# Editing a Minibinder Against a BLUF Domain-Containing Protein

The target is a BLUF domain-containing protein.

Target sequence: MQLVYVSTAAETLRPADLDAIAEVSRRRNEKAGLTGFLLHQGPRFYGVLEGPTRALFARMEAIVTDPRHRRVVVLREDTVTERRFRNWSFGTLPMVPIRPAQGATVEFIRDFARRM

Starting binder: MKKFYLPYKYRRKKGLKKLPTKKELIEEFEKIFGRPPTEEEKKYPKEGLQLYYLDEYEKWEAEQ

All structures and outcomes here are computed rather than measured, so each binding effect is a prediction.

## 1. Binder Gly48

Given phenylalanine in place of Gly48, the model expects weaker binding than for the starting design, which remains the baseline. The glycine grazes target Pro100 and Gly103, and the candidate cannot be placed reliably on the target. An aromatic ring probably needs more room than this target loop allows.

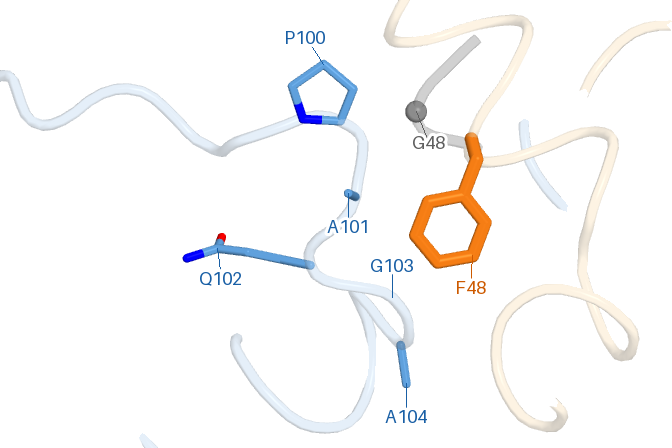
Phenylalanine (orange) in place of binder Gly48 (gray), beside target Pro100 through Ala104 (blue). The close-ups each come from a single predicted structure, whose polar contacts are dashed; only those that persist from model to model count as bonds in the text.

## 2. Binder Pro45

Modeling suggests that, with leucine in place of Pro45, the binder loses affinity. The proline lightly touches target Pro100, Gln102 and Gly103, whereas leucine yields no dependable complex. Proline restricts the backbone, so it may serve mainly to shape the binder's loop. It stays.

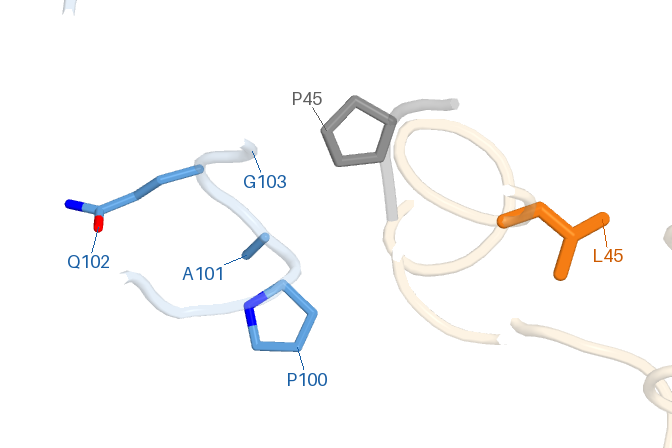
Leucine in place of binder Pro45, overlaid on the baseline pose near target Pro100 through Gly103.

## 3. Binder Lys13

Relative to the baseline, tyrosine in place of Lys13 makes an equivalent predicted binder. The lysine's backbone hydrogen-bonds to target Glu61, while tyrosine rests against target Phe57. Trading a polar contact for an aromatic one appears to break even, and the edit is not kept.

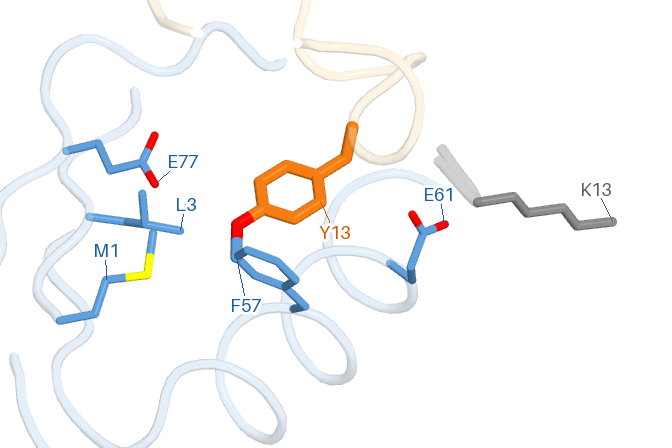
Tyrosine in place of binder Lys13 near target Phe57 and Glu61, with the old binder overlaid on the new pose.

## 4. Binder Leu19 and Tyr52

For predicted binding, isoleucine in place of both Leu19 and Tyr52 is inconsequential. Position 19 still meets target Val74, Arg76 and Glu77, and position 52 still meets target Pro100. A branched hydrocarbon seems sufficient for both contacts. The baseline stands.

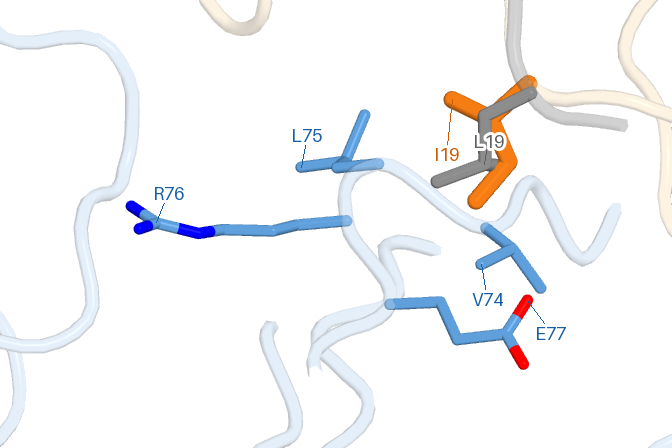
Isoleucine in place of binder Leu19, beside target Val74 through Glu77.

## 5. Binder Leu19 and Tyr57

Given glutamine in place of Leu19 and tryptophan in place of Tyr57, expected binding is about the same. Glutamine keeps target Val74 but gives up Arg76 and Glu77. Tryptophan lies against target Arg71 as tyrosine does, consistent with arginine's general compatibility with aromatic rings. Neither edit is kept.

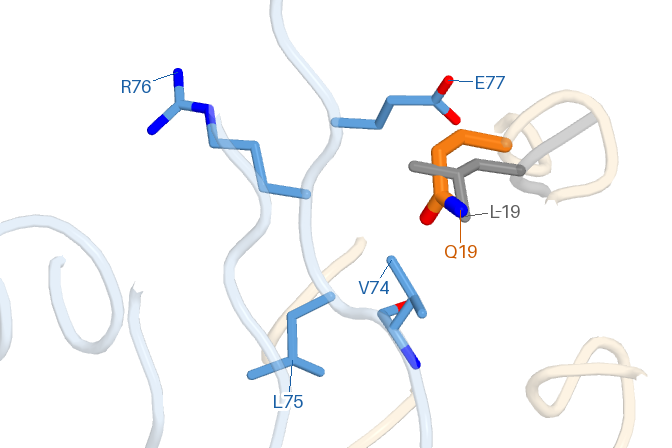
Glutamine in place of binder Leu19, beside target Val74 through Glu77.

## 6. Binder Leu6

With phenylalanine in place of Leu6, the binder retains its modeled affinity. This loop position exchanges contact with target Arg71 for contact with Val73. The ring suits a nonpolar valine, but the exchange apparently adds little, and leucine stays.

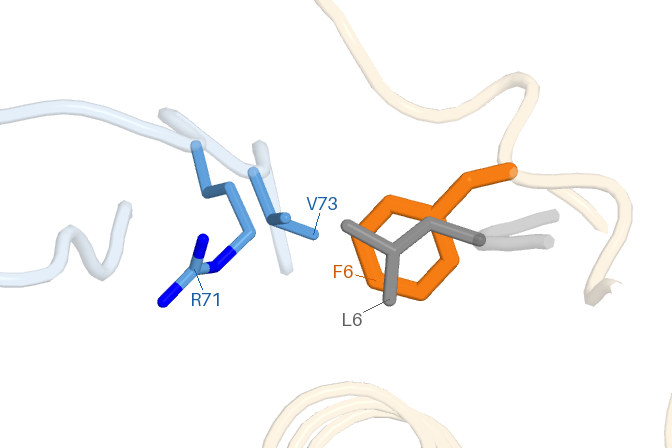
Phenylalanine in place of binder Leu6, near target Arg71 and Val73.

## 7. Binder Leu16 and Leu19

Phenylalanine in place of Leu16 and methionine in place of Leu19 make a binder predicted to match the baseline. Phenylalanine keeps target Phe57 and Val74 and adds Leu3 and Glu77, while methionine adds target Leu75. Binder Lys46, however, loses its hydrogen bond to the Leu75 backbone, which may offset the broader packing. Neither edit carries forward.

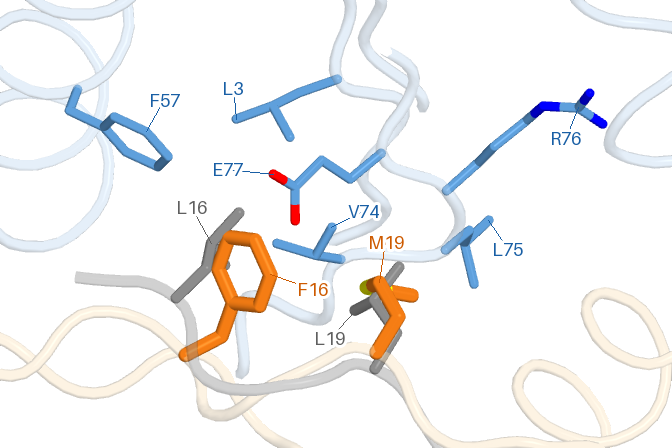
Phenylalanine in place of binder Leu16 and methionine in place of Leu19, near target Leu3, Phe57 and Val74 through Glu77.

## 8. Binder Arg12 and Tyr44

For computed binding, phenylalanine in place of both Arg12 and Tyr44 makes little difference. Position 12 moves from target Thr65 to the nonpolar Met60 and Val74, while position 44 keeps target Ala101 but leaves Pro100. Gain and loss may cancel, and the baseline is unchanged.

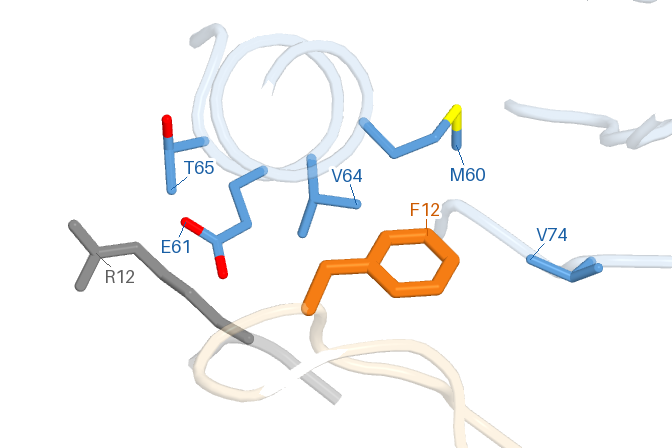
Phenylalanine in place of binder Arg12, near target Met60, Thr65 and Val74.

## 9. Binder Glu47 and Leu51

Given tryptophan in place of Glu47 and glutamine in place of Leu51, the model expects greatly diminished binding. The original helix residues lie against target Leu75 and Val6, respectively, and the candidate finds no convincing fit. Either added bulk or a polar group facing valine could be responsible. Both edits are dropped.

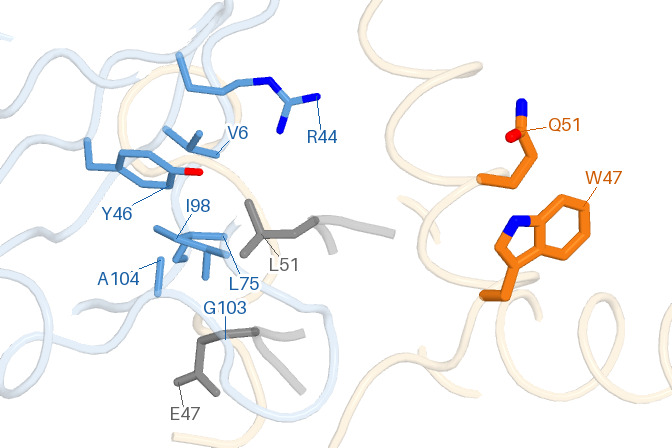
Tryptophan in place of binder Glu47 and glutamine in place of Leu51, overlaid on the baseline pose near target Val6, Tyr46 and Leu75.

## 10. Binder Pro7

Modeling suggests that, with aspartate in place of Pro7, the binder gains affinity. Proline has no consistent target contact, and aspartate only brushes target Arg71 and Val72. Nearby, however, binder Phe4 now meets target Arg71 and Val73, and binder Leu6 also reaches Val73. Binder Lys46 and Gln50 lose hydrogen bonds to the target backbone at Leu75 and Val74. Removing proline may free the loop to settle along the target. This candidate becomes the baseline.

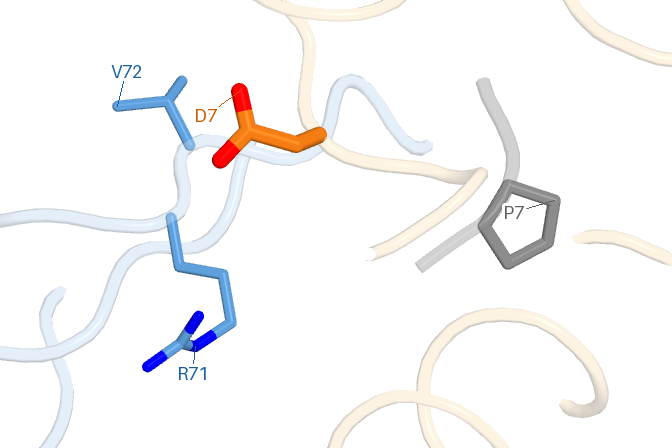
Aspartate in place of binder Pro7 near target Arg71 and Val72, with the old binder overlaid on the new pose.

## 11. Binder Lys2 and Leu51

Relative to the baseline, aspartate in place of Lys2 and arginine in place of Leu51 make a better predicted binder. Position 2 has no steady contact before or after. Leucine touches target Val6, Leu75 and Pro100, whereas arginine lies along target Tyr46, Leu75 and Ile98 and hydrogen-bonds to Thr105 and the backbone of Arg99 and Gln102.

Arginine's hydrocarbon stem and polar tip plausibly suit this mixed surface, though the edit is not tested alone. Elsewhere, binder Tyr8 gains a hydrogen bond to target Glu61, and binder Gln50 switches from the backbone of target Leu75 to that of Val74. Both edits carry forward.

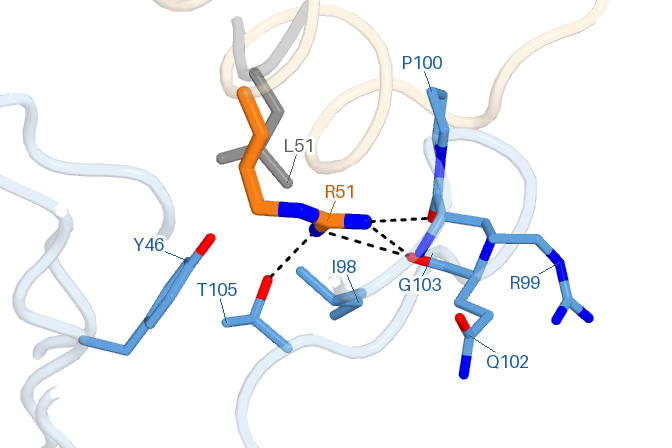
Arginine in place of binder Leu51, among target Tyr46, Ile98, Arg99, Gln102 and Thr105.

## 12. Binder Tyr44 and Glu58

For predicted binding, tryptophan in place of Tyr44 with lysine in place of Glu58 is very harmful, leaving no reliable complex. The tyrosine touches target Pro100. The glutamate hydrogen-bonds to target Thr8 and forms salt bridges with Arg44, Arg70 and Arg71. Lysine would likely repel these arginines, although tryptophan's bulk may contribute. The baseline stands.

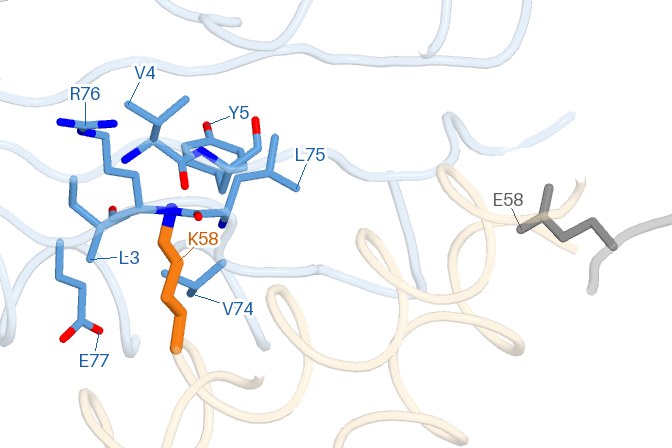
Lysine in place of binder Glu58, overlaid on the baseline pose, with target Leu3 through Tyr5 and Val74 through Glu77 drawn.

## 13. Binder Tyr44

Given leucine in place of Tyr44, expected binding is essentially unaltered. Contact shifts from target Pro100 to Ala101. Among other adjustments, binder Arg51 gains a hydrogen bond to the target Pro100 backbone, while binder Pro45 and Glu47 leave target Gly103. An aromatic ring seems dispensable here, but tyrosine stays.

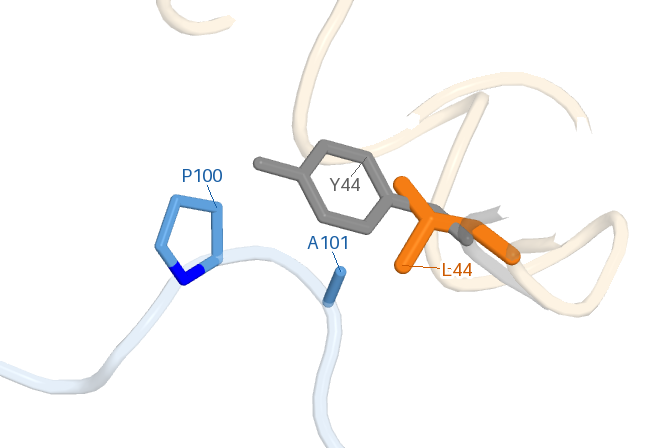
Leucine in place of binder Tyr44, beside target Pro100 and Ala101.

## 14. Binder Asp55 and Glu58

With glutamine in place of Asp55 and arginine in place of Glu58, the binder loses much of its modeled affinity. Both acids pair with target Arg44, and Glu58 also with target Arg70 and Arg71. The candidate has no trustworthy bound arrangement. Again a positive charge faces the arginines, suggesting repulsion, though the edits' effects cannot be separated. Both are dropped.

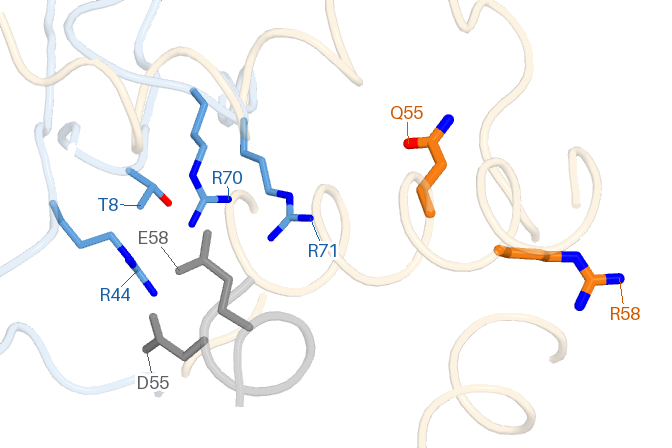
Glutamine in place of binder Asp55 and arginine in place of Glu58, overlaid on the baseline pose near target Thr8, Arg44, Arg70 and Arg71.

## 15. Binder Ile32 and Asp55

Valine in place of Ile32 and glutamate in place of Asp55 make a better predicted binder than the baseline. Position 32 has no regular target contact in either form, and the aspartate's salt bridge with target Arg44 becomes a glancing touch. Binder Phe4 gains target Arg71 and binder Tyr44 gains target Ala101, while binder Leu19 loses target Glu77. These contacts do not clearly explain the improvement. Both edits join the baseline.

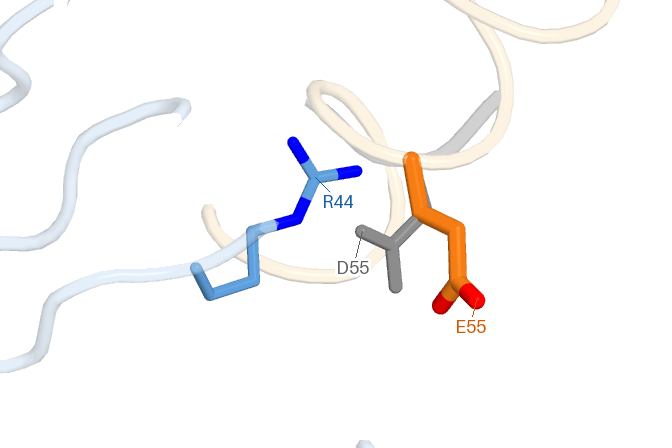
Glutamate in place of binder Asp55, near target Arg44.

## 16. Binder Leu19 and Glu55

For computed binding, methionine in place of Leu19 with serine in place of Glu55 is severely damaging. Leucine rests on target Val74 and Arg76, glutamate skims target Arg44, and the candidate cannot be positioned with confidence. Since candidate 7 tolerates this methionine, suspicion falls on serine: a negative charge near target Arg44 may matter even without close contact. Neither edit is kept.

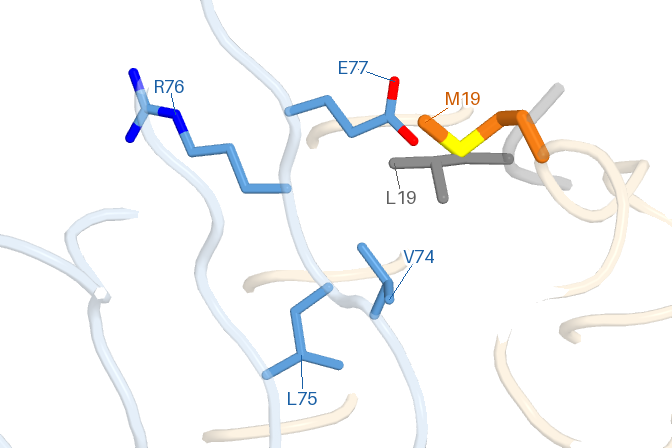
Methionine in place of binder Leu19, beside target Val74 through Glu77.

## 17. Binder Arg12 and Glu47

Given leucine in place of Arg12 and phenylalanine in place of Glu47, the model expects far weaker binding and offers no dependable pose. In the baseline, the arginine forms a salt bridge with target Glu61. The glutamate forms another with target Arg76 and hydrogen-bonds to the side chain and backbone of Thr105. Nonpolar side chains can supply none of these bonds, which probably explains the loss. Both edits are dropped.

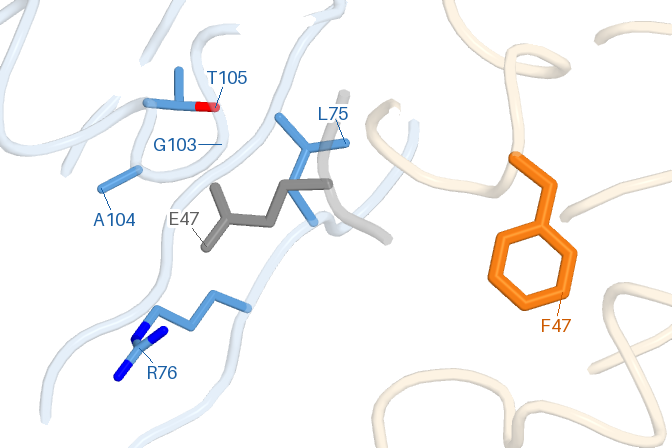
Phenylalanine in place of binder Glu47, overlaid on the baseline pose near target Leu75, Arg76 and Thr105.

## 18. Binder Leu19 and Arg51

Modeling suggests that, with phenylalanine in place of Leu19 and tyrosine in place of Arg51, the binder loses affinity. Phenylalanine adds contact with target Glu77. Tyrosine meets target Val6, Tyr46, Ile98 and Pro100 and hydrogen-bonds to Tyr46, but lacks arginine's bonds to target Arg99, Gln102 and Thr105. That loss may outweigh new salt bridges elsewhere, such as binder Asp2 with target Arg70, though neither edit is isolated. The baseline stands.

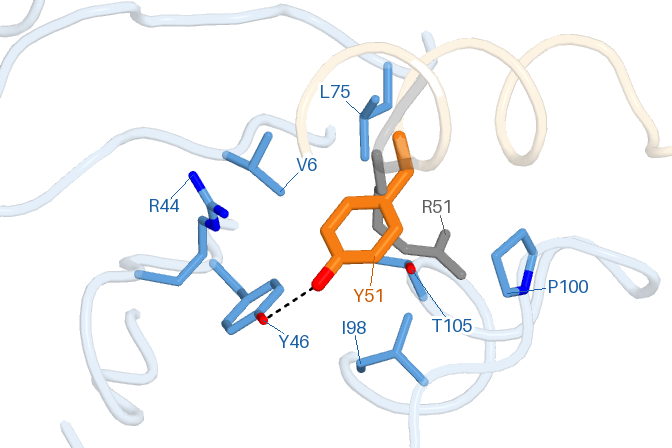
Tyrosine in place of binder Arg51, among target Val6, Tyr46, Ile98, Pro100 and Thr105.

## 19. Binder Leu54

Relative to the baseline, threonine in place of Leu54 makes a far poorer predicted binder. Leucine nestles against target Val6, Arg44 and Arg71, and with threonine no credible complex emerges. Shorter, more polar and less suited to a helix, threonine probably cannot fill that space. Leucine stays.

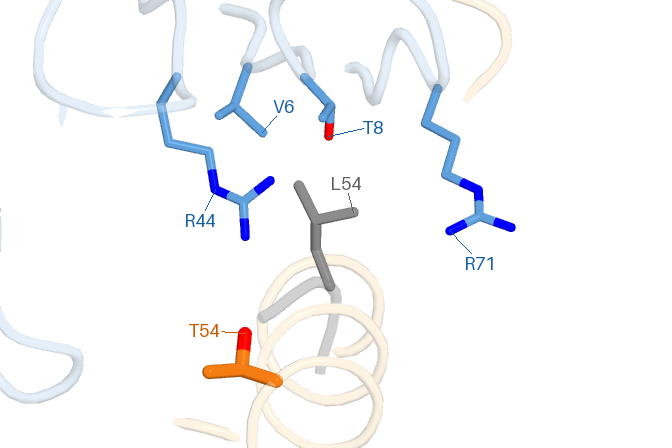
Threonine in place of binder Leu54, overlaid on the baseline pose near target Val6, Thr8, Arg44 and Arg71.

## What the target favors

Candidate 15 is the best design overall, with a confidently modeled interface and far better predicted binding than the start. It carries aspartate in place of Lys2 and Pro7, valine in place of Ile32, arginine in place of Leu51 and glutamate in place of Asp55.

Final binder: MDKFYLDYKYRRKKGLKKLPTKKELIEEFEKVFGRPPTEEEKKYPKEGLQRYYLEEYEKWEAEQ

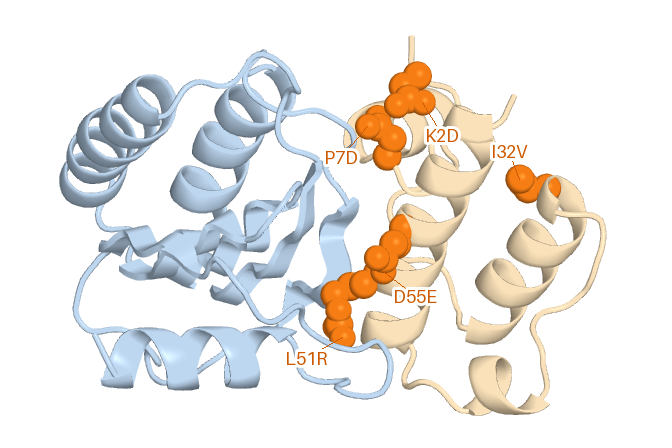
The final complex, with the target pale blue, the binder pale orange and side chains that differ from the start as orange spheres.

The predictions favor a binder helix that combines charged residues with a nonpolar anchor, Leu54, against target Val6. On that helix they favor glutamate at 47 for target Arg76 and Thr105, arginine at 51 for the backbone of target Arg99 and Gln102, and acids at 55 and 58 facing the target's arginines. Of these, only Leu54 is tested alone.

Near the binder's N-terminus, aspartate is favored over proline at 7. In the final model, binder Phe4 and Leu6 cover target Val73, and binder Tyr8 makes the backbone hydrogen bond to target Val72 that binder Tyr10 makes at the start. Binder positions 6, 13, 19 and 44 accept some variation without predicted gain.

The predictions argue against a bulky ring at binder position 48, leucine at 45 and threonine at 54. Less directly, paired edits warn against aromatic side chains at 47, giving up arginine at 51, neutralizing 55 and placing a positive charge at 58.